Target, 2-phosphoglycerate kinase from Candidatus Daviesbacteria (possibly a single domain): MVYLIGGSIRIGKSNLAHKILQKKQISVISTDVIIGLLKDYVKKDFNDPRPNFIQKAENFYPYLKEFIRINLVLGMKDFVYEGDIILPEQVTLLAKEYKIKSCFLGFSHINLALLKEHIGNHQWLDELLEDELNKLPERIMDTSKFIEDECKKYHLKYFDLSTDYNREHELAYKYLLGE

Starting design, a 72-residue minibinder: MSLKEKVKKFIAQVDALAKNAKKLENFDELKKEAVKSYEELMKETKDDPSLFQKVSQIASAAAFRLVIKILN

Modelled complex:
Amino acid sequence: MVYLIGGSIRIGKSNLAHKILQKKQISVISTDVIIGLLKDYVKKDFNDPRPNFIQKAENFYPYLKEFIRINLVLGMKDFVYEGDIILPEQVTLLAKEYKIKSCFLGFSHINLALLKEHIGNHQWLDELLEDELNKLPERIMDTSKFIEDECKKYHLKYFDLSTDYNREHELAYKYLLGE
Amino acid sequence: MSLKEKVKKFIAQVDALAKNAKKLENFDELKKEAVKSYEELMKETKDDPSLFQKVSQIASAAAFRLVIKILN
């Protein structure tokens, strides 16, 4: 089974993926790790900060698709892919070729205090410049709104973590595993 | 053979697939050997979730180097 967990940056996707690992012993990879490998081995266009997340996801999609194929060929049959540059439309394209379980996570409402509370003591947040950190809640909400609308369009599952983070996170886990 | 040596073996097998991605002659046999090595690694680490995940990430990173060779 190919499991895909999408959503804005650092909103609890890795926590959900690690819960699946711990309870079902299904391997997990973050698209952040894969993008890091691309930056090491491919031309600078993947390192350009100017593209928005949609353009980044479109540029990444051929690599994501081939990675899923190669992992399946190598016997990695049950695997969780989590990342912030997976688009709902791309999930529908992949579902034409593979058996997929997917969901998307987001925040309709978040601020910096809630981000630190729900995402935990995150080292990545400490590396941001103050201006970047102050803009992050709006980026998360804007990205989350786009993804929610796309999930509705493509009939994909979306969980809004704003209302009750722990409950929605548990519902996402049960949905992906058919519990 | 130690777990570290088994991981190195799998990485070498995937790297050999990457070098031979355009050659059809040995690809299926190399693939079968890599699949067997991956299954052994996952079975050996099944009782340690942290080690299982670390080995899985190393294995998938090796698989992604093959993807890069195929697409470039």

The target site combines a helical surface, including Ile34, Leu37, Leu38, Tyr41, Tyr63, Phe67, Ile70 and Leu74, with a strand at Val28 and Ile29 and loops around Gln25 and Met76. The binder meets it mainly through helices 2 and 3. Nothing here is measured: structures and outcomes alike are computed predictions.

## Round 1: S56N

Binder Ser56, in helix 3, hydrogen-bonds to target Ser27. S56N is expected to raise affinity and becomes the running best. Asn56 keeps that bond and packs against target Ser27 and Phe79, while binder Thr45, Ser60 and Arg65 gain contacts. The longer amide probably fills more space while remaining a suitable polar partner.

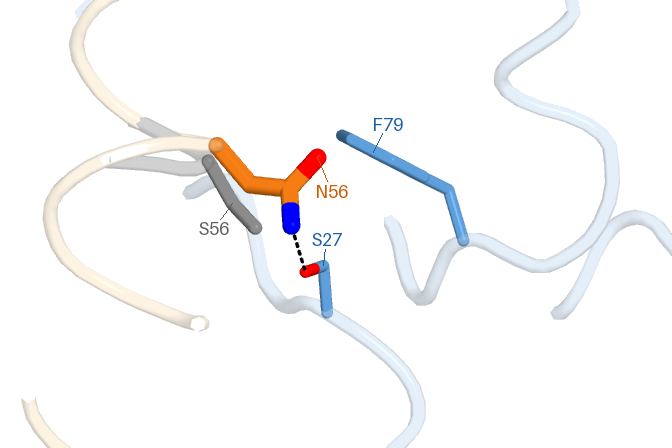
S56N beside target Ser27 and Phe79, with the old side chain gray, the new one orange and target residues blue. In every panel, a dashed line is a polar contact in that particular model; the discussion ignores those that don't recur across predictions.

## Round 2: F10I

Binder Phe10, in helix 1, rests against target Met76. The F10I variant is predicted to bind far more loosely than the running best and is discarded. The model yields no reliable complex. The aromatic ring may provide packing, perhaps within the binder itself, that a smaller, branched side chain cannot.

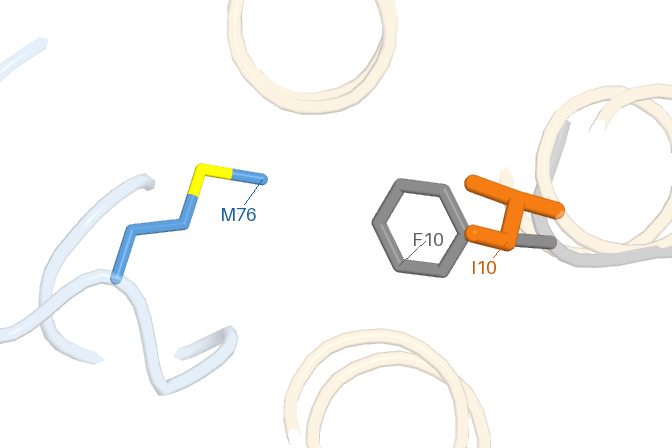
F10I laid onto the earlier pose, with target Met76.

## Round 3: Q53H, S60T, I68T

In binder helix 3, Gln53 touches target Leu21 and Val28 and bonds to the Val28 backbone, Ser60 meets target Ile29 and Phe67, and Ile68 meets target Tyr41. Together the replacements are predicted to be neutral and are not kept. His53 loses the bond and packs on target His18 and Leu21, Thr60 trades target Ile29 for Phe79, and Thr68 moves to target Val42. Gains may offset losses.

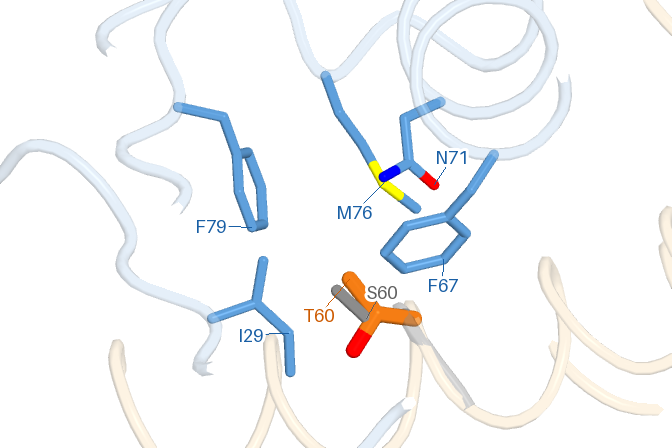
S60T among target Ile29, Phe67 and Phe79.

## Round 4: K46V, L66R, V67A

Binder loop residue Lys46 makes a backbone hydrogen bond to target Gln25. In helix 3, Leu66 covers target Ile70, and Val67 covers target Glu66, Phe67 and Ile70. With these replacements, the target is predicted to find a much looser partner, so they are dropped. The model finds no dependable arrangement. Adding charge and removing bulk over a hydrophobic patch could both contribute.

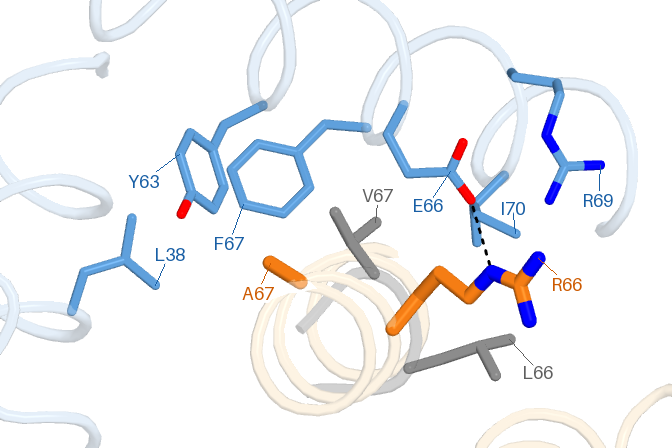
V67A and L66R near target Glu66, Phe67 and Ile70.

## Round 5: A61Y, I68Y, L71G

Along binder helix 3, Ala61 grazes target Leu37, Ile68 contacts target Tyr41, and Leu71 lies against target Tyr63 and Glu66. The set is expected to lower affinity and is rejected. Tyr61 reaches target Ile29, Val33 and Leu37, and Tyr68 shifts to target Val42, but Gly71 makes no lasting contact. Binder Phe64 and Val67 also lose packing, suggesting that the changes unsettle the hydrophobic center.

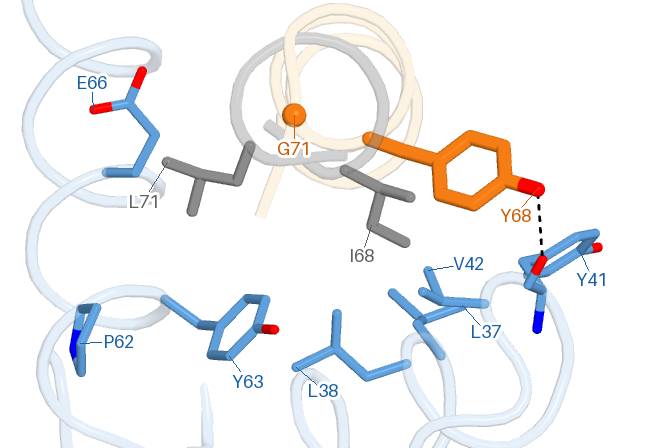
I68Y and L71G near target Tyr41, Val42, Tyr63 and Glu66.

## Round 6: Y38L

Binder Tyr38, in helix 2, lies over target Gly75 and Met76. The Y38L variant is predicted to be a looser binder than the running best, so tyrosine stays. Leu38 contacts target Leu74 and Met76 instead. Despite gains elsewhere, the backbone bonds from binder Thr45 and Lys46 to target Gln25 disappear. The flat ring may set the spacing between helix 2 and the target loops.

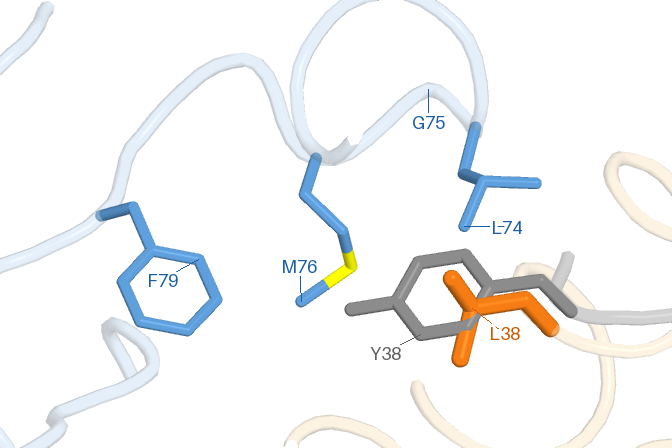
Y38L beside target Leu74, Gly75 and Met76.

## Round 7: F10Y

Binder Phe10 contacts target Met76 from helix 1. For predicted binding, F10Y is neutral, and it is not adopted. Tyr10 only brushes target Leu74 and Met76. Taken with F10I, this suggests that an aromatic ring matters more here than close contact with the target.

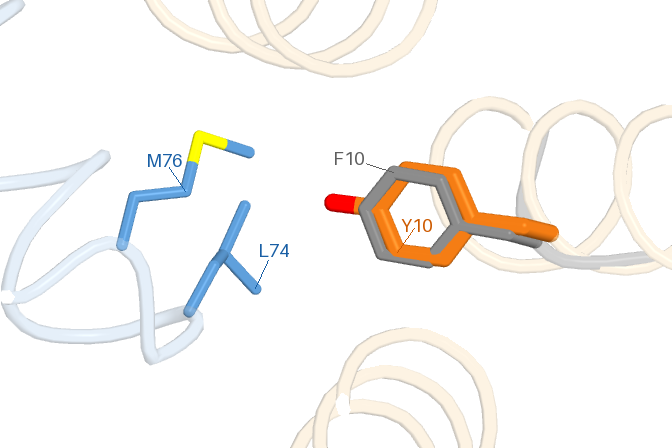
F10Y with target Leu74 and Met76.

## Round 8: L17E, S60I, F64V

Binder Leu17, in helix 1, skims target Leu74. In helix 3, Ser60 meets target Ile29 and Phe67, and Phe64 nests among target Ile34, Leu37, Leu38, Tyr63 and Phe67. These replacements are predicted to give the target a far looser partner and are discarded. No credible pose emerges. An underfilled pocket, crowding at position 60 and charge near target Leu74 are all possible causes.

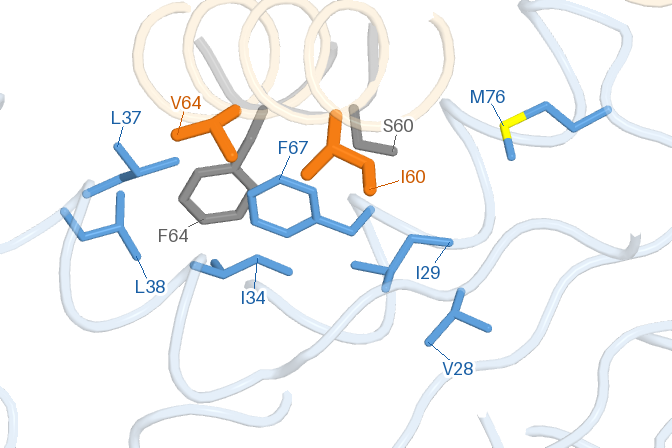
F64V and S60I near target Ile29, Ile34, Leu37, Leu38 and Phe67.

## Round 9: K31R, D47G, A63R

Binder Lys31, in helix 2, contacts target Val73, and loop residue Asp47 grazes target Gln25. Binder Ala63, in helix 3, only just reaches target Phe67, Ile70, Asn71, Leu74 and Met76. The combination is expected to raise affinity, and all three replacements enter the running best.

Arg31 packs on target Val73 and Leu74 and bonds to the Val73 backbone. Arg63 lies along target Ile70, Asn71, Leu74 and Met76 and bonds to the Leu74 backbone. Gly47 takes over from binder Lys46 in bonding to target Gln25. Arginine plausibly suits this helix end because its stem covers hydrophobic surface while its tip reaches exposed carbonyls, and glycine may ease the binder's turn. Their individual shares are unresolved.

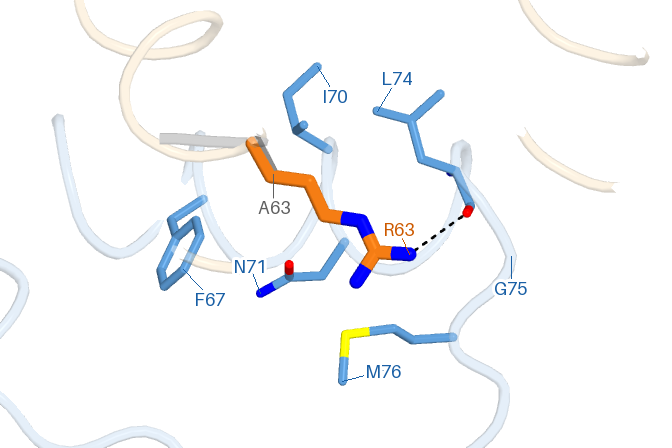
A63R among target Ile70, Asn71, Leu74 and Met76.

## Round 10: Y38T, R63E, L71Y

Binder Tyr38 covers target Gly75 and Met76, Arg63 spans target Ile70, Asn71, Leu74 and Met76, and Leu71 touches target Tyr63 and Glu66. This variant is predicted to bind much more loosely than the running best and is dropped. Thr38 scarcely reaches target Leu74, Glu63 keeps only target Ile70, and Tyr71 only target Tyr63. Both arginine bonds to the target backbone vanish. Glutamate cannot donate such a bond, which may explain part of the decline.

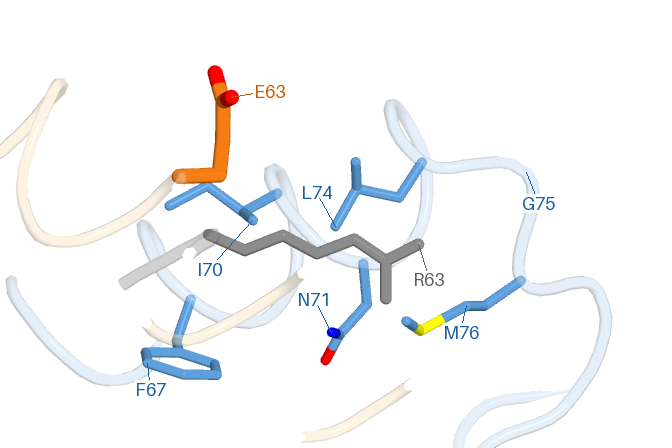
R63E among target Ile70, Asn71, Leu74 and Met76.

## Round 11: F64I

Binder Phe64 fills the pocket of target Ile34, Leu37, Leu38, Tyr63 and Phe67. F64I is predicted to be neutral for binding, and phenylalanine is retained. Ile64 still contacts target Ile34, Leu37 and Phe67, so a sizeable aliphatic side chain apparently suffices.

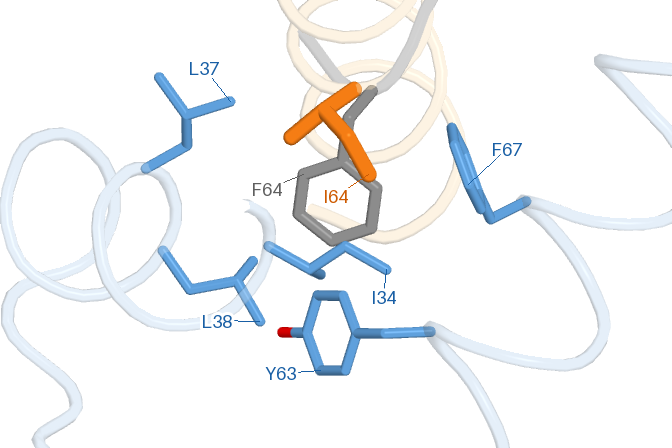
F64I among target Ile34, Leu37, Leu38, Tyr63 and Phe67.

## Round 12: S50E

Binder Ser50, early in helix 3, has no persistent target contact. With S50E, the target is predicted to find an essentially unchanged partner, and the running best stands. Glu50 also stays clear of the target, probably leaving its charge in solvent.

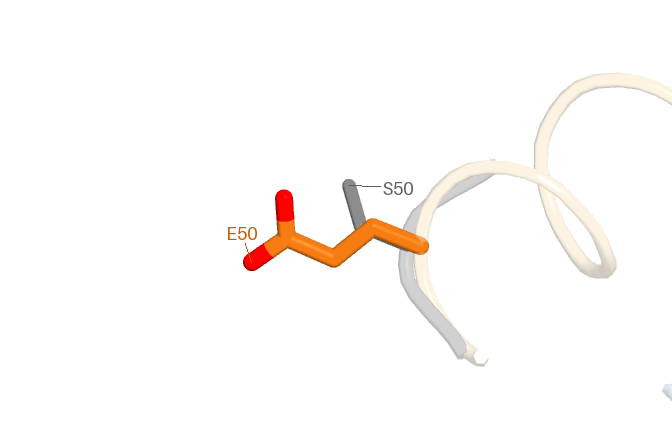
S50E, with no target residue close enough to draw.

## Round 13: A34N, T45E, L66I

In binder helix 2, Ala34 grazes target Leu74 and Thr45 makes a backbone bond to target Gln25. Binder Leu66 covers target Ile70. The set is expected to lower affinity sharply and is rejected. Asn34 and Ile66 touch much as their predecessors do, but Glu45 loses the bond. Binder Arg31 also loses its bond to target Val73, so helix 2 may be less well anchored at both ends.

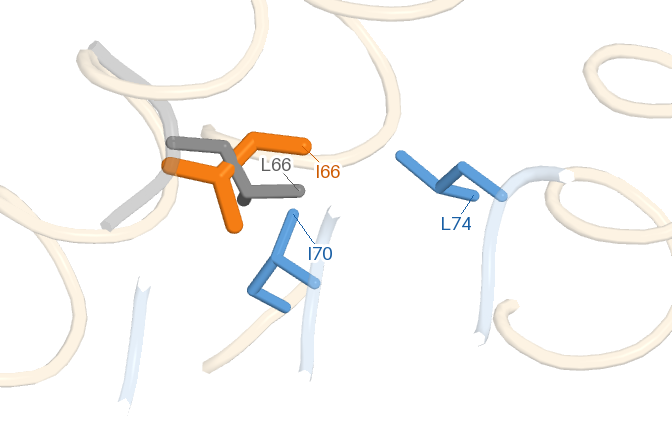
L66I beside target Ile70 and Leu74.

## Round 14: K19A

Binder Lys19, in helix 1, makes no consistent target contact. K19A is on par with the running best in predicted binding and is not carried forward. Ala19 makes no steady contact either, as expected for a position outside the interface.

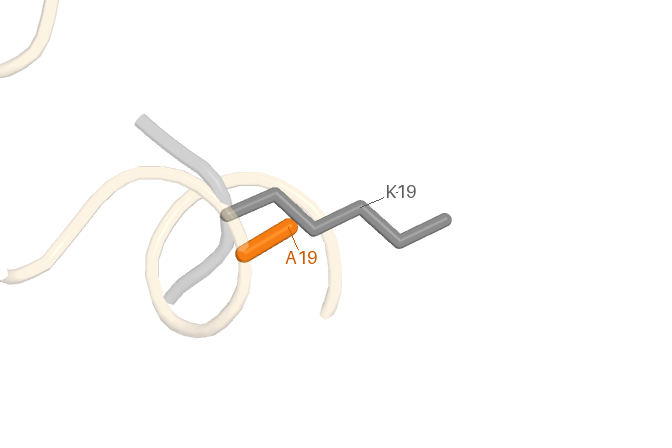
K19A, with no target residue near enough to show.

## Round 15: G47H, F52I, F64D

Binder Gly47 bonds to target Gln25, Phe52 in helix 3 covers target Leu21, Gln25, Ile26 and Ser27, and Phe64 occupies the hydrophobic pocket. For predicted binding, the combination is strongly detrimental and is discarded. The pose shifts: His47 loses contact, Ile52 keeps only target Gln25, and Asp64 only target Leu37. Since isoleucine is tolerated at position 64, the carboxylate is a plausible culprit, though its effect is not isolated.

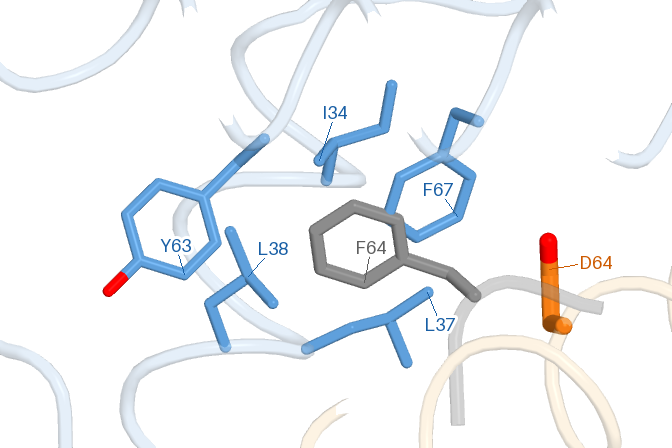
F64D with target Ile34, Leu37, Leu38, Tyr63 and Phe67.

## Round 16: L17K, G47Q, L71V

Binder Leu17 now packs against target Leu74, Gly47 bonds to target Gln25, and Leu71 meets target Tyr63 and Glu66. With these replacements, the target is expected to find a far looser partner, and none is kept. No trustworthy complex forms in the model. Charge at a hydrophobic contact, a stiffer loop and shorter reach at position 71 could each contribute.

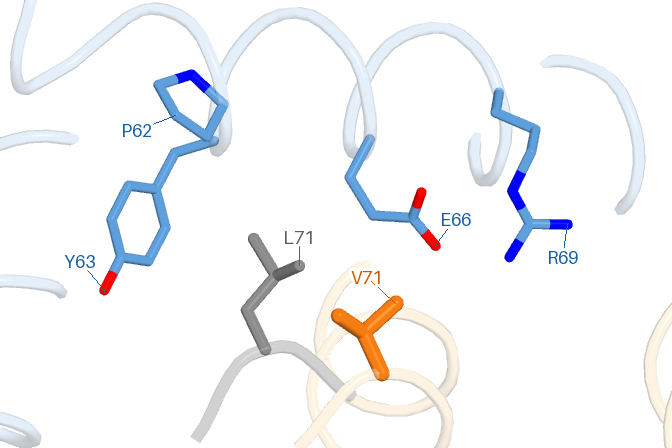
L71V laid onto the earlier pose, near target Tyr63 and Glu66.

## Round 17: A34L, P49N, A61L

These binder positions make only glancing contacts: Ala34 with target Leu74, Pro49 (helix 3) with target Leu21 and Gln22, and Ala61 with target Leu37. The set is expected to lower affinity and is dropped. Leu34 packs on target Leu74, Asn49 hydrogen-bonds to target Gln22, and Leu61 contacts target Val33 and Leu37. However, binder Val14 loses target Leu74 and Arg31 loses its backbone bond, so the added bulk may displace more useful contacts.

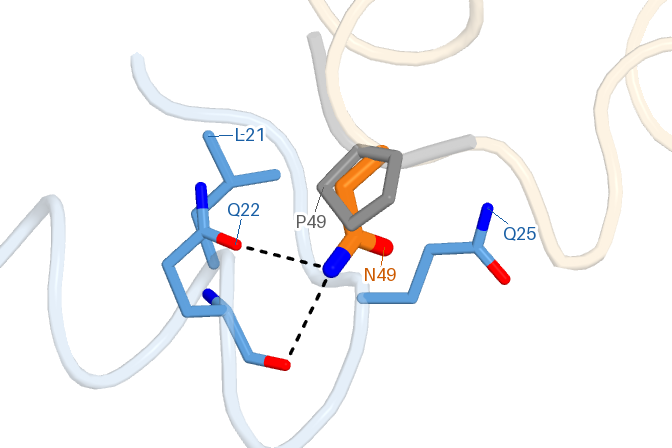
P49N beside target Leu21, Gln22 and Gln25.

## The resulting design

The overall best, from round 9, carries K31R, D47G, S56N and A63R. It has a confidently modelled interface and is predicted to bind far better than the starting design.

Final sequence: MSLKEKVKKFIAQVDALAKNAKKLENFDELRKEAVKSYEELMKETKGDPSLFQKVNQIASAARFRLVIKILN

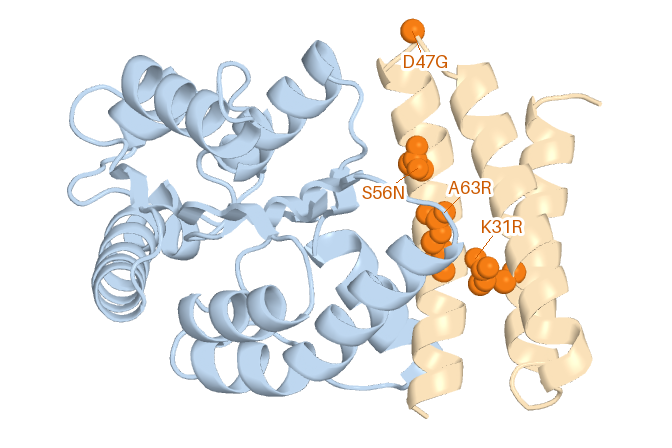
The final complex, target pale blue and binder pale orange, with changed side chains as orange spheres.

The predictions favor a hydrophobic face on binder helix 3, with phenylalanine or isoleucine at 64 in the pocket around target Ile34, Leu37 and Phe67, flanked by binder Leu66, Val67, Ile68 and Leu71. Around target Val73 to Met76, they favor binder Tyr38, an aromatic residue at 10, and Arg31 and Arg63 bonding to the backbone. Near target Gln25 and Ser27, they favor binder Asn56 alongside Thr45, Gly47 and Phe52. The arginines and Gly47 are supported only as a group.

Binder positions 19 and 50 appear tolerant. The predictions disfavor aliphatic side chains at 10 and 38 and, on evidence from combined replacements only, charge at 17, 64 or 66, acid at 45 or 63, smaller residues at 67 or 71, and added bulk at 34, 47 or 61.